# A minibinder against a Bacteroidota glyoxalase-family protein

One phenylalanine stood out at this site: it sat on a strand of the target and drew side chains from two helices of the starting binder. The target was a Bacteroidota protein of the glyoxalase/bleomycin resistance protein/dioxygenase superfamily, and the binder had 81 residues. All structures and binding outcomes here were computed, and none was tested by experiment.

Target sequence: MSVFYNNNKLAYRNFVEKTKQTIMKLNAGIITEKLAATKAFYTEILGFGITFENEFYLLMHTPGHTSELSFLLPNHPSQQPLFQTAFGGQGVYLTIEVDDVDTLYEEMKKKNVEIMIGIRDEPWGDRHFAIRDPNGVGIDLVKYSGQ

Starting binder: MSARSNERLNELVEKYLAAIEANGGDPEAGYEDVKDEVLEFREELYEEAEEDDGADWAAGMTPEERRSLLDFLLYKQFPAE

The predicted pose of the binder on its target:
Amino acid sequence: MSVFYNNNKLAYRNFVEKTKQTIMKLNAGIITEKLAATKAFYTEILGFGITFENEFYLLMHTPGHTSELSFLLPNHPSQQPLFQTAFGGQGVYLTIEVDDVDTLYEEMKKKNVEIMIGIRDEPWGDRHFAIRDPNGVGIDLVKYSGQ
Amino acid sequence: MSARSNERLNELVEKYLAAIEANGGDPEAGYEDVKDEVLEFREELYEEAEEDDGADWAAGMTPEERRSLLDFLLYKQFPAE
Repeated sequence: MSVFYNNNKLAYRNFVEKTKQTIMKLNAGIITEKLAATKAFYTEILGFGITFENEFYLLMHTPGHTSELSFLLPNHPSQQPLFQTAFGGQGVYLTIEVDDVDTLYEEMKKKNVEIMIGIRDEPWGDRHFAIRDPNGVGIDLVKYSGQ
Repeated sequence: MSARSNERLNELVEKYLAAIEANGGDPEAGYEDVKDEVLEFREELYEEAEEDDGADWAAGMTPEERRSLLDFLLYKQFPAE
């Protein structure tokens, strides 16, 4: 690797450091007993890949590696108490932007995935449908209107 | 991470969990038992993150992004108390 490729990264880091702002990177996680069903759903239905897994943890990524999502068994002795209580099954949703929502919708129907909200156009131009994962997480699959 | 690194991490995690149990369920004491191995493995992973091999798990990520993801993963496997 040449120094040339690293120069733009170095300059960018120096700018961030001079502003004294906290750098943040977000990785969401859901605490659930259902790791096997969750893995099957995200990999087979949504095409996610596996970054890492073991008996108590599952770290997956979107196709194309643009985002990550993780799942953790409840009450695991390696984890701080805050991270031991299982998700209650309500009140969490994901929005996943896709480039071809119609093809994805037809694939979901062929796989007998329950469609919770049928595919539709919204007045502002977005086209979407919604499904639910094995944990009760709602998933809105969206093609955003062209800008 | 590579399949080899994945297997090695899982072996180390199992060793850590056994150390917690051997220390009366104390995660901090359990971590001290495996700390040197964890630190050594972390360095191996950082070297892997710097490689420009086009590994499938990291396709499209910069070395810095790979390292950040690996840091997050290691924290979840070995959270300090």

Binder helices 1 and 3 met at that residue, the target's Phe52. Each round applied edits to the parent, the best binder so far, and was compared with it. Edits were carried forward only when the variant became the new parent.

## The periphery and the strand around Phe52

Round 1 tried p.Asp52Glu/p.Glu81Phe, at two binder loop positions with no steady hold on the target. Computed binding went down. Neither new side chain made a lasting contact, and small shifts elsewhere, including binder Asn10 losing its packing on target Phe52, offered no clear explanation.

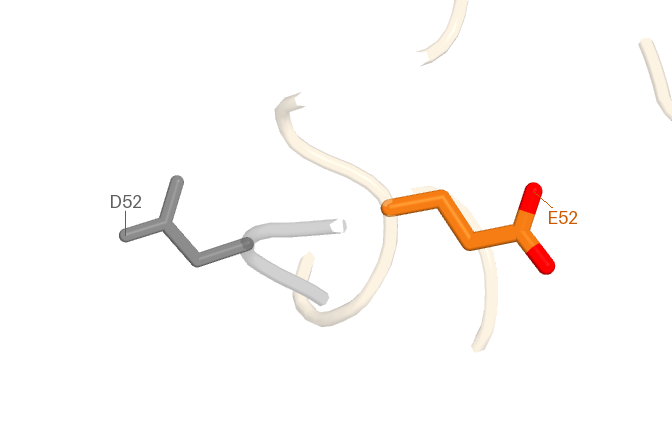
The site of p.Asp52Glu, with the old side chain gray and the new one orange; target residues, blue in close-ups, are too distant to appear. Dashes in these pictures mark polar contacts in a single prediction; the description keeps to bonds found in a majority of the models.

In round 2, p.Leu9Ala/p.Thr62Glu changed a helix 1 leucine that lay against target Phe52 and a loop threonine with no steady contact. The variant scored below the parent and could not be placed reliably on the target. Alanine may have been too short to cover the ring, though the loop edit could also have contributed.

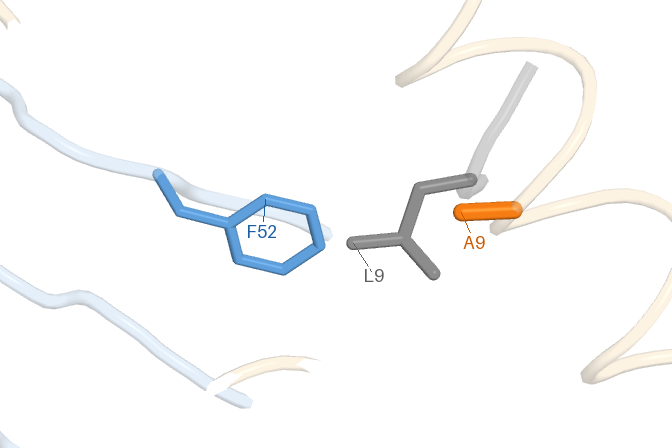
The p.Leu9Ala edit beside target Phe52.

Round 3 brought p.Glu65Arg/p.Gln77Arg to helix 3. Binder Glu65 had grazed target Lys25, while Gln77 had rested on target Phe52 and hydrogen-bonded to Asn54. Predicted binding was far weaker, with no dependable bound structure. Arginine at 77 may have outgrown a space suited to an amide, and arginine at 65 may have repelled the target's lysine.

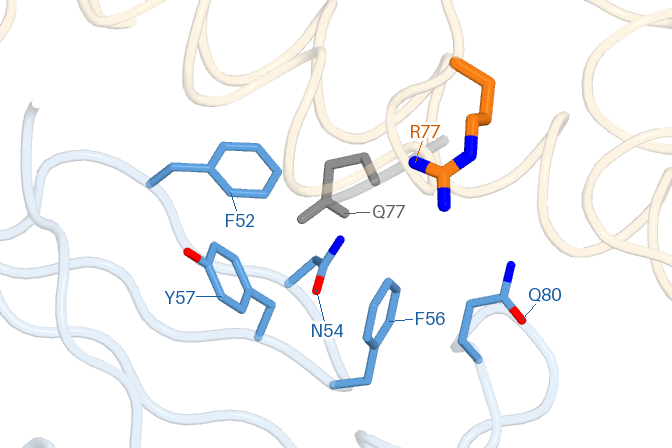
The p.Gln77Arg edit, laid onto the parent's pose, near target Phe52, Asn54 and Phe56.

## Helix 3 and the neighboring loops

Round 4 made p.Leu69Val/p.Lys76Arg. Binder Leu69 had leaned on target Glu68, and Lys76 had lain along target Tyr57, with a backbone hydrogen bond to Gln79. Computed binding went up, and this became the parent. Val69 and Arg76 kept those contacts, and the arginine added packing on target Leu72 and a further hydrogen bond to Gln79. Binder Phe72 also reached target Lys25 and Leu26. Arginine's broad, hydrogen-donating tip plausibly helped, although the edits were not separated.

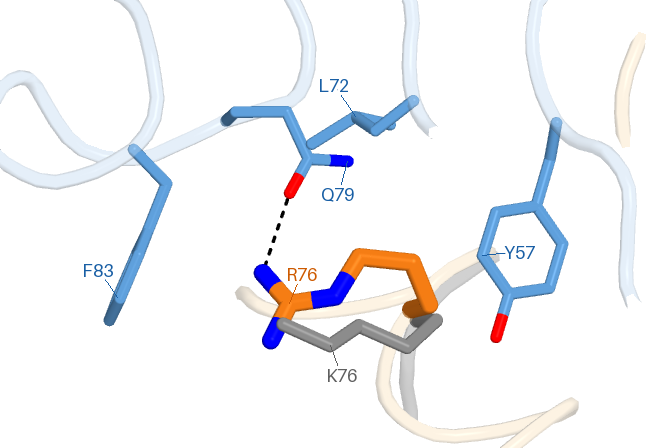
The p.Lys76Arg edit among target Tyr57, Leu72, Gln79 and Phe83.

Round 5 tested p.Asn10Ala/p.Pro79Ser. Binder Asn10 had touched target Phe52 and hydrogen-bonded to Asn54, and Pro79 had rested against target Gln79. The pair scored far below the parent, and its placement was uncertain. Alanine could not supply the side-chain hydrogen bond, and losing proline may have loosened the binder's tail.

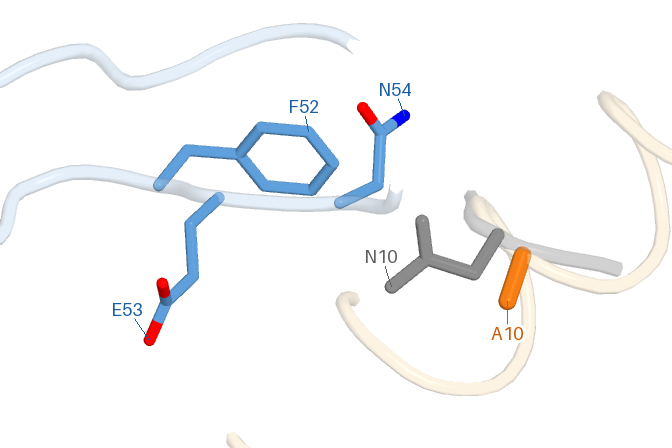
The p.Asn10Ala edit, laid onto the parent's pose, beside target Phe52, Glu53 and Asn54.

In round 6, p.Pro27Tyr/p.Ala58Lys replaced a helix 2 proline that brushed target Pro77 and Ser78, and a loop alanine that brushed target His65. Predicted binding was weaker. Tyr27 packed on target Ser78 and Gln79 and hydrogen-bonded to that loop's backbone, while Lys58 found no partner. Binder Ile20 left target Ser78 and Trp57 lost its backbone bond to target His65, which may have offset the gains.

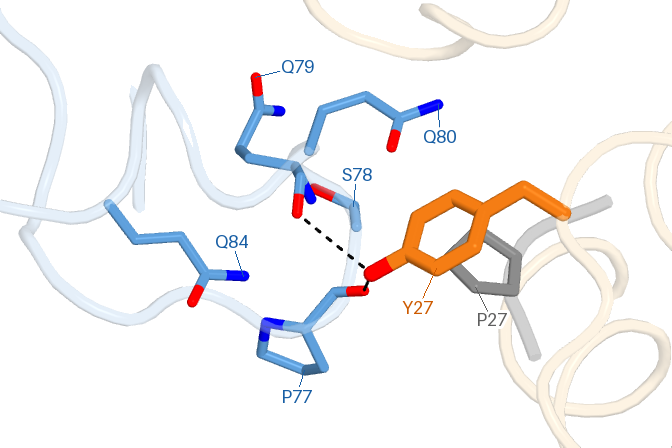
The p.Pro27Tyr edit against the target loop from Pro77 to Gln80.

Round 7 combined p.Asn10Val/p.Leu73Lys, changing the binder asparagine that contacted target Phe52 and Asn54 and the leucine set against target Phe52 and Tyr57. Computed binding went down sharply, leaving no trustworthy pose. Valine, like alanine, lacked a hydrogen-bonding side chain, and lysine probably brought an unpaired charge into an aromatic patch.

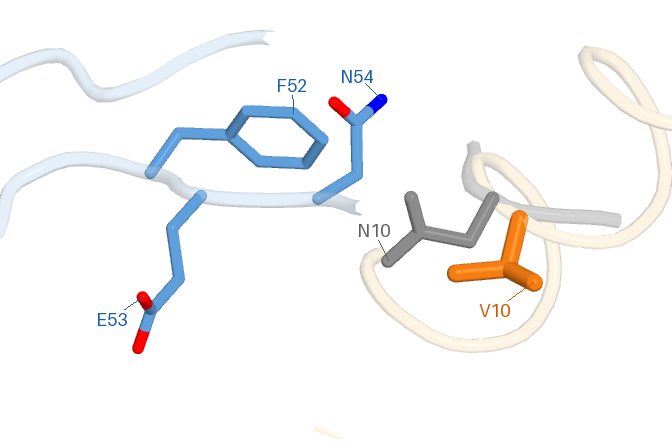
The p.Asn10Val edit, laid onto the parent's pose, next to target Phe52, Glu53 and Asn54.

Round 8 introduced p.Leu17Lys/p.Ala59Glu, where the binder had touched target His76 and His65, respectively. Predicted binding was essentially unchanged, and the parent stayed. Lys17 only skimmed target Glu55, Glu59 kept the His65 contact, and binder Tyr16 settled on target Ser78. These positions seemed to tolerate charge.

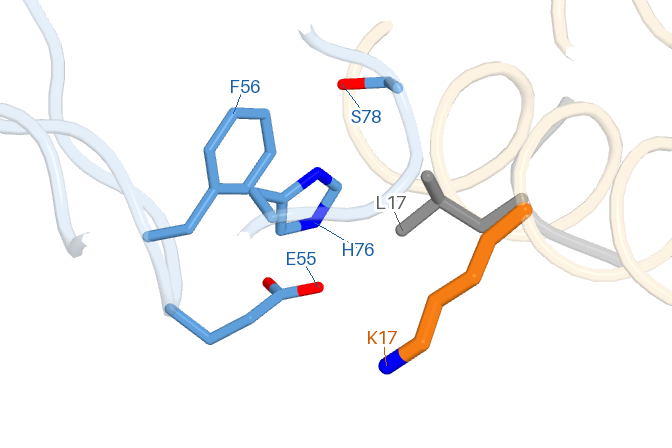
The p.Leu17Lys edit near target Glu55, Phe56, His76 and Ser78.

The edits of round 9 were p.Ile20Met/p.Val69Gly/p.Leu73Phe. The old residues had lain against target Ser78, Glu68 and the Phe52–Tyr57 pair, in that order. The variant scored far below the parent and yielded no reliable complex. Glycine may have destabilized helix 3, and phenylalanine may have crowded the target's rings, but no single edit could be blamed.

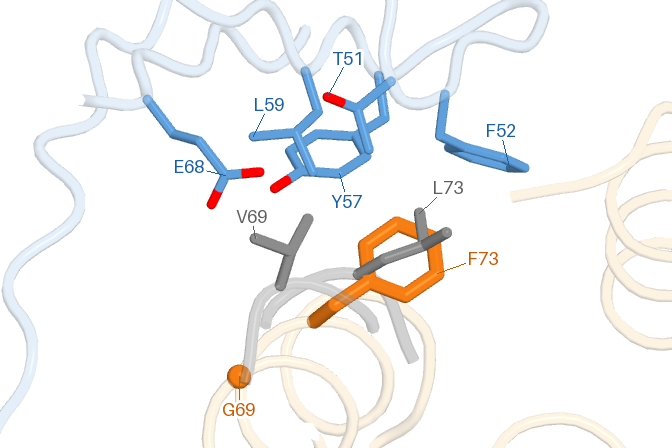
The p.Leu73Phe and p.Val69Gly edits facing target Thr51, Phe52, Tyr57, Leu59 and Glu68.

Round 10 applied p.Trp57Tyr/p.Arg76Phe. Binder Trp57 had covered target Thr51 and made a backbone bond to His65; Arg76 had engaged target Tyr57, Leu72 and Gln79. Predicted binding was much weaker, and the binding mode was left in doubt. A rigid phenyl ring could not offer arginine's polar tip, and tyrosine may have covered Thr51 less well.

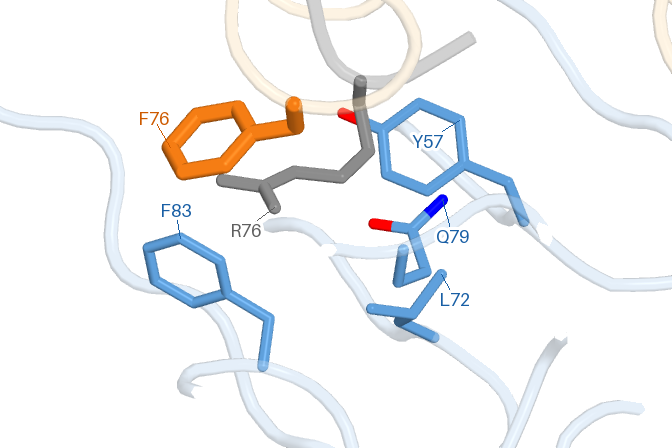
The p.Arg76Phe edit amid target Tyr57, Leu72, Gln79 and Phe83.

## The flanks at target Glu68 and Ser78

Round 11 joined p.Leu9Ile/p.Pro27Leu/p.Met61Arg. Binder Leu9 had sat on target Phe52, Pro27 had grazed target Pro77 and Ser78, and loop residue Met61 had lain against target His65. This variant scored above the parent and replaced it. Ile9 stayed on Phe52, Leu27 spread across target Ser78, Gln79 and Gln80, and Arg61 added a salt bridge to target Glu68. Binder Asp56 also gained a hydrogen bond to target His61. A firmer grip on both flanks was the likely reason.

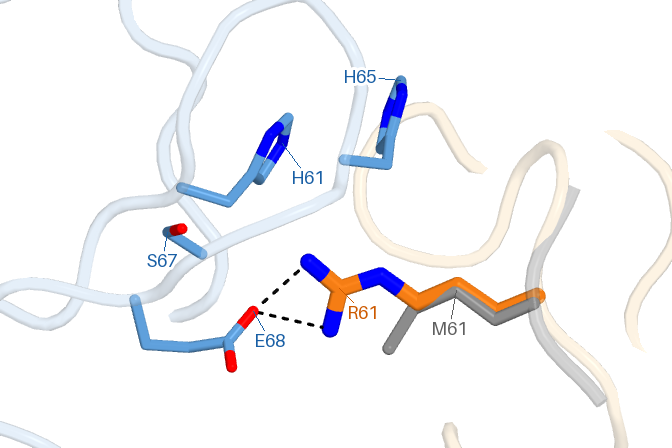
The p.Met61Arg edit near target His61, His65, Ser67 and Glu68.

In round 12, p.Leu27Gly/p.Arg61Ser shortened the binder side chains that reached the target's Ser78–Gln80 stretch and its His65 and Glu68. Computed binding went down steeply. Neither small residue kept a steady contact, and binder Asp56 lost its bond to target His61. Apparently at least one of the longer side chains mattered considerably.

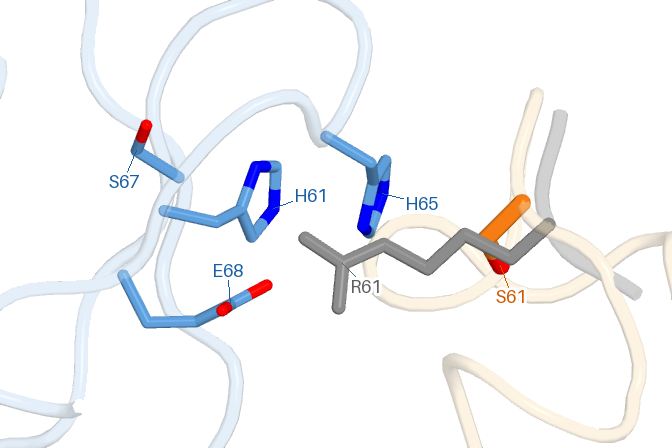
The p.Arg61Ser edit with target His61, His65, Ser67 and Glu68.

Round 13 made the conservative edits p.Leu73Val/p.Arg76Lys. Binder Leu73 had spanned target Phe52 and Tyr57, and Arg76 had contacted target Tyr57, Leu72 and Gln79. Predicted binding was weaker. Val73 reached only Phe52, and Lys76 gave up Leu72 and the extra hydrogen bond to Gln79. Both seemed a little too small for their places.

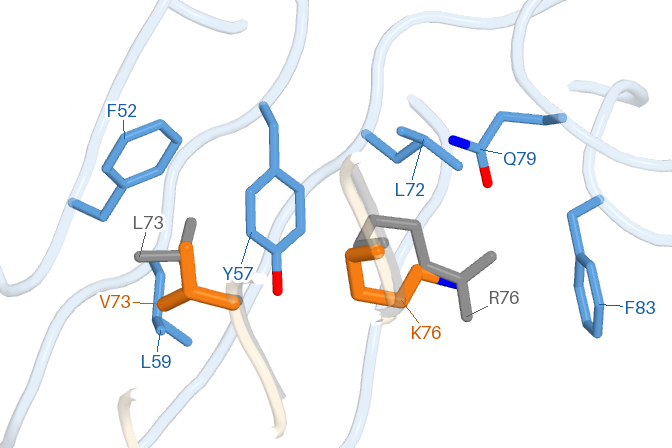
The p.Arg76Lys and p.Leu73Val edits over target Phe52, Tyr57, Leu72 and Gln79.

Round 14 tried p.Phe41Leu/p.Glu81Leu. Binder Phe41, in helix 2, had no steady target contact, and the terminal Glu81 only brushed target Gln80. Computed binding went up, making this the new parent. Neither leucine held on to the target, so the contacts did not explain the gain.

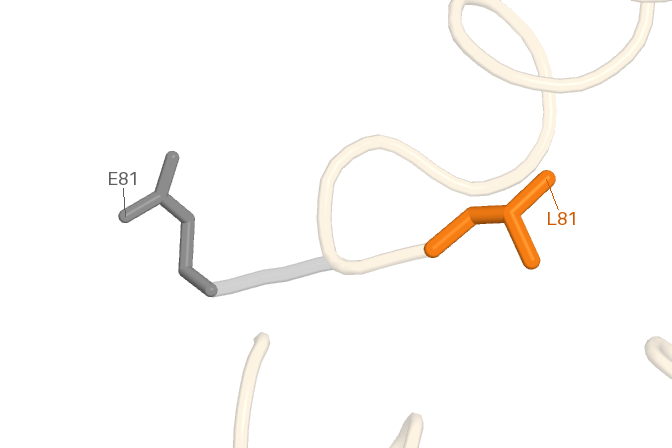
The site of p.Glu81Leu, with no target residue close enough to draw.

Round 15 used p.Leu27Glu/p.Asp56Lys/p.Arg61Met. Binder Leu27 had covered target Ser78 to Gln80, Asp56 had hydrogen-bonded to target His61 and His65, and Arg61 had held target His65 and Glu68. The result scored below the parent. Glu27 hardly met the target loop, Lys56 kept only the backbone bond to His65, and Met61 packed on His65 without a salt bridge. The losses on both flanks probably added up.

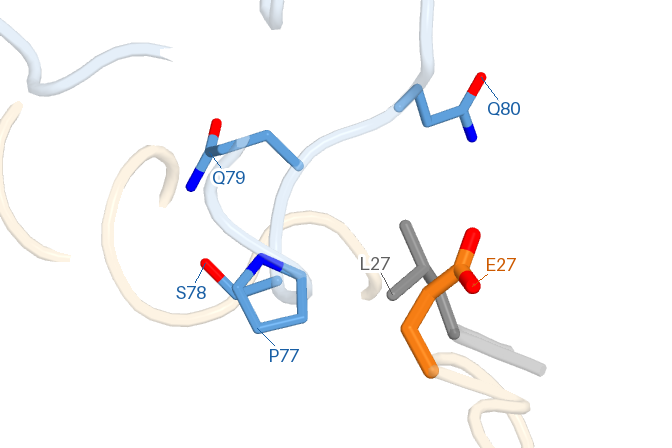
The p.Leu27Glu edit beside target Pro77, Ser78, Gln79 and Gln80.

In round 16, p.Leu27Pro/p.Arg61Met/p.Ser68Arg restored the starting residues at those two flanking positions and changed a helix 3 serine that touched target Lys25. Predicted binding came out weaker. Binder Arg68 kept the Lys25 contact and formed its own salt bridge to target Glu68, but Pro27 only grazed the target and Met61 merely packed on His65. A salt bridge from this new position apparently could not make up for the lost contacts.

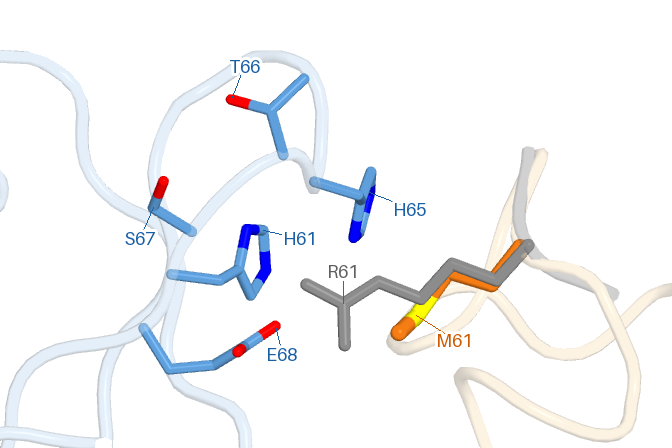
The p.Arg61Met edit near target His61, His65 and Glu68.

## The face from target Lys25 to Tyr57

Round 17 paired p.Tyr16Lys/p.Phe72Met. Binder Tyr16 had skimmed target Ser78, while Phe72 had lain across target Lys25, Leu26 and Asn27. Computed binding went down by a wide margin. Lys16 still skimmed Ser78, whereas Met72 touched target Asn27 and Glu68 and left Lys25 and Leu26. Losing the broad ring was the likelier cause, though tyrosine may also have supported the binder's fold.

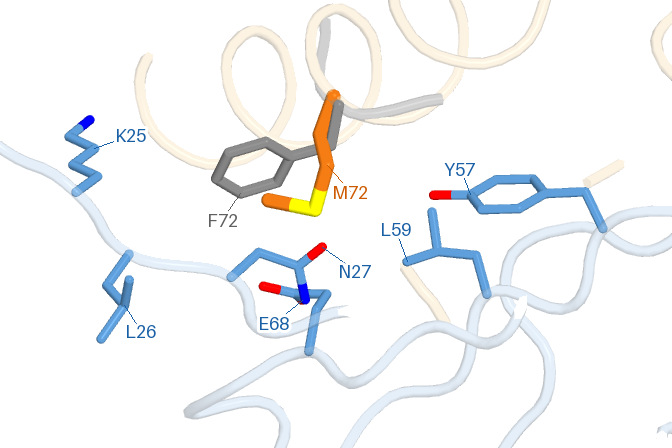
The p.Phe72Met edit near target Lys25, Leu26, Asn27 and Glu68.

Round 18 tested p.Val69Leu/p.Arg76Leu, where binder Val69 had touched target Glu68 and Arg76 had engaged target Tyr57, Leu72 and Gln79. It scored far below the parent. Leu69 additionally reached target Thr51, but Leu76 lost Leu72 and the extra hydrogen bond to Gln79, and binder Ser68 and Phe72 slipped off target Lys25. As with phenylalanine earlier, a nonpolar side chain seemed a poor match at 76.

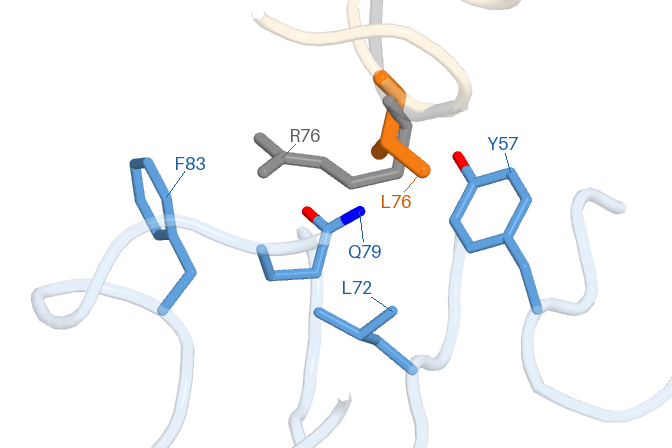
The p.Arg76Leu edit among target Tyr57, Leu72, Gln79 and Phe83.

## The overall interface

The best design came from round 14 and carried p.Leu9Ile/p.Pro27Leu/p.Phe41Leu/p.Met61Arg/p.Leu69Val/p.Lys76Arg/p.Glu81Leu. Its predicted binding was far stronger than the starting binder's, and its interface was modelled with confidence.

Final binder: MSARSNERINELVEKYLAAIEANGGDLEAGYEDVKDEVLELREELYEEAEEDDGADWAAGRTPEERRSVLDFLLYRQFPAL

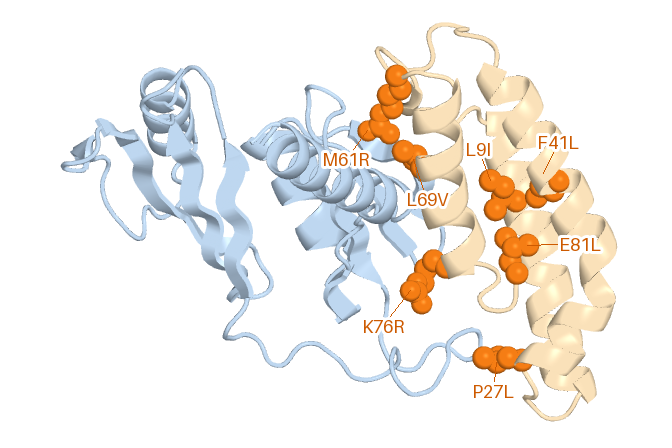
The whole final complex, with the target pale blue, the binder pale orange and the side chains that differ from the start as orange spheres.

Because edits always came in groups, the preferences at individual positions remained inferences. At the center, the predictions favored medium aliphatic side chains on the target's aromatic rings: binder Ile9 or Leu9 on Phe52, and Leu73 across Phe52 and Tyr57. Next to these they favored the amides of binder Asn10 and Gln77, both hydrogen-bonded to target Asn54. Helix 3 did best with an aromatic ring at 72, over target Lys25 to Asn27, and arginine at 76, reaching target Tyr57, Leu72 and Gln79.

On the flanks, the predictions favored binder Leu27 against target Ser78 to Gln80, Arg61 paired with target Glu68, and Asp56 bonded to target His61. They disfavored variants with nonpolar residues at binder positions 10 or 76, a charged, smaller or bulkier residue at 73, arginine at 77, methionine at 72, glycine at 69, or very short side chains at 9, 27 and 61.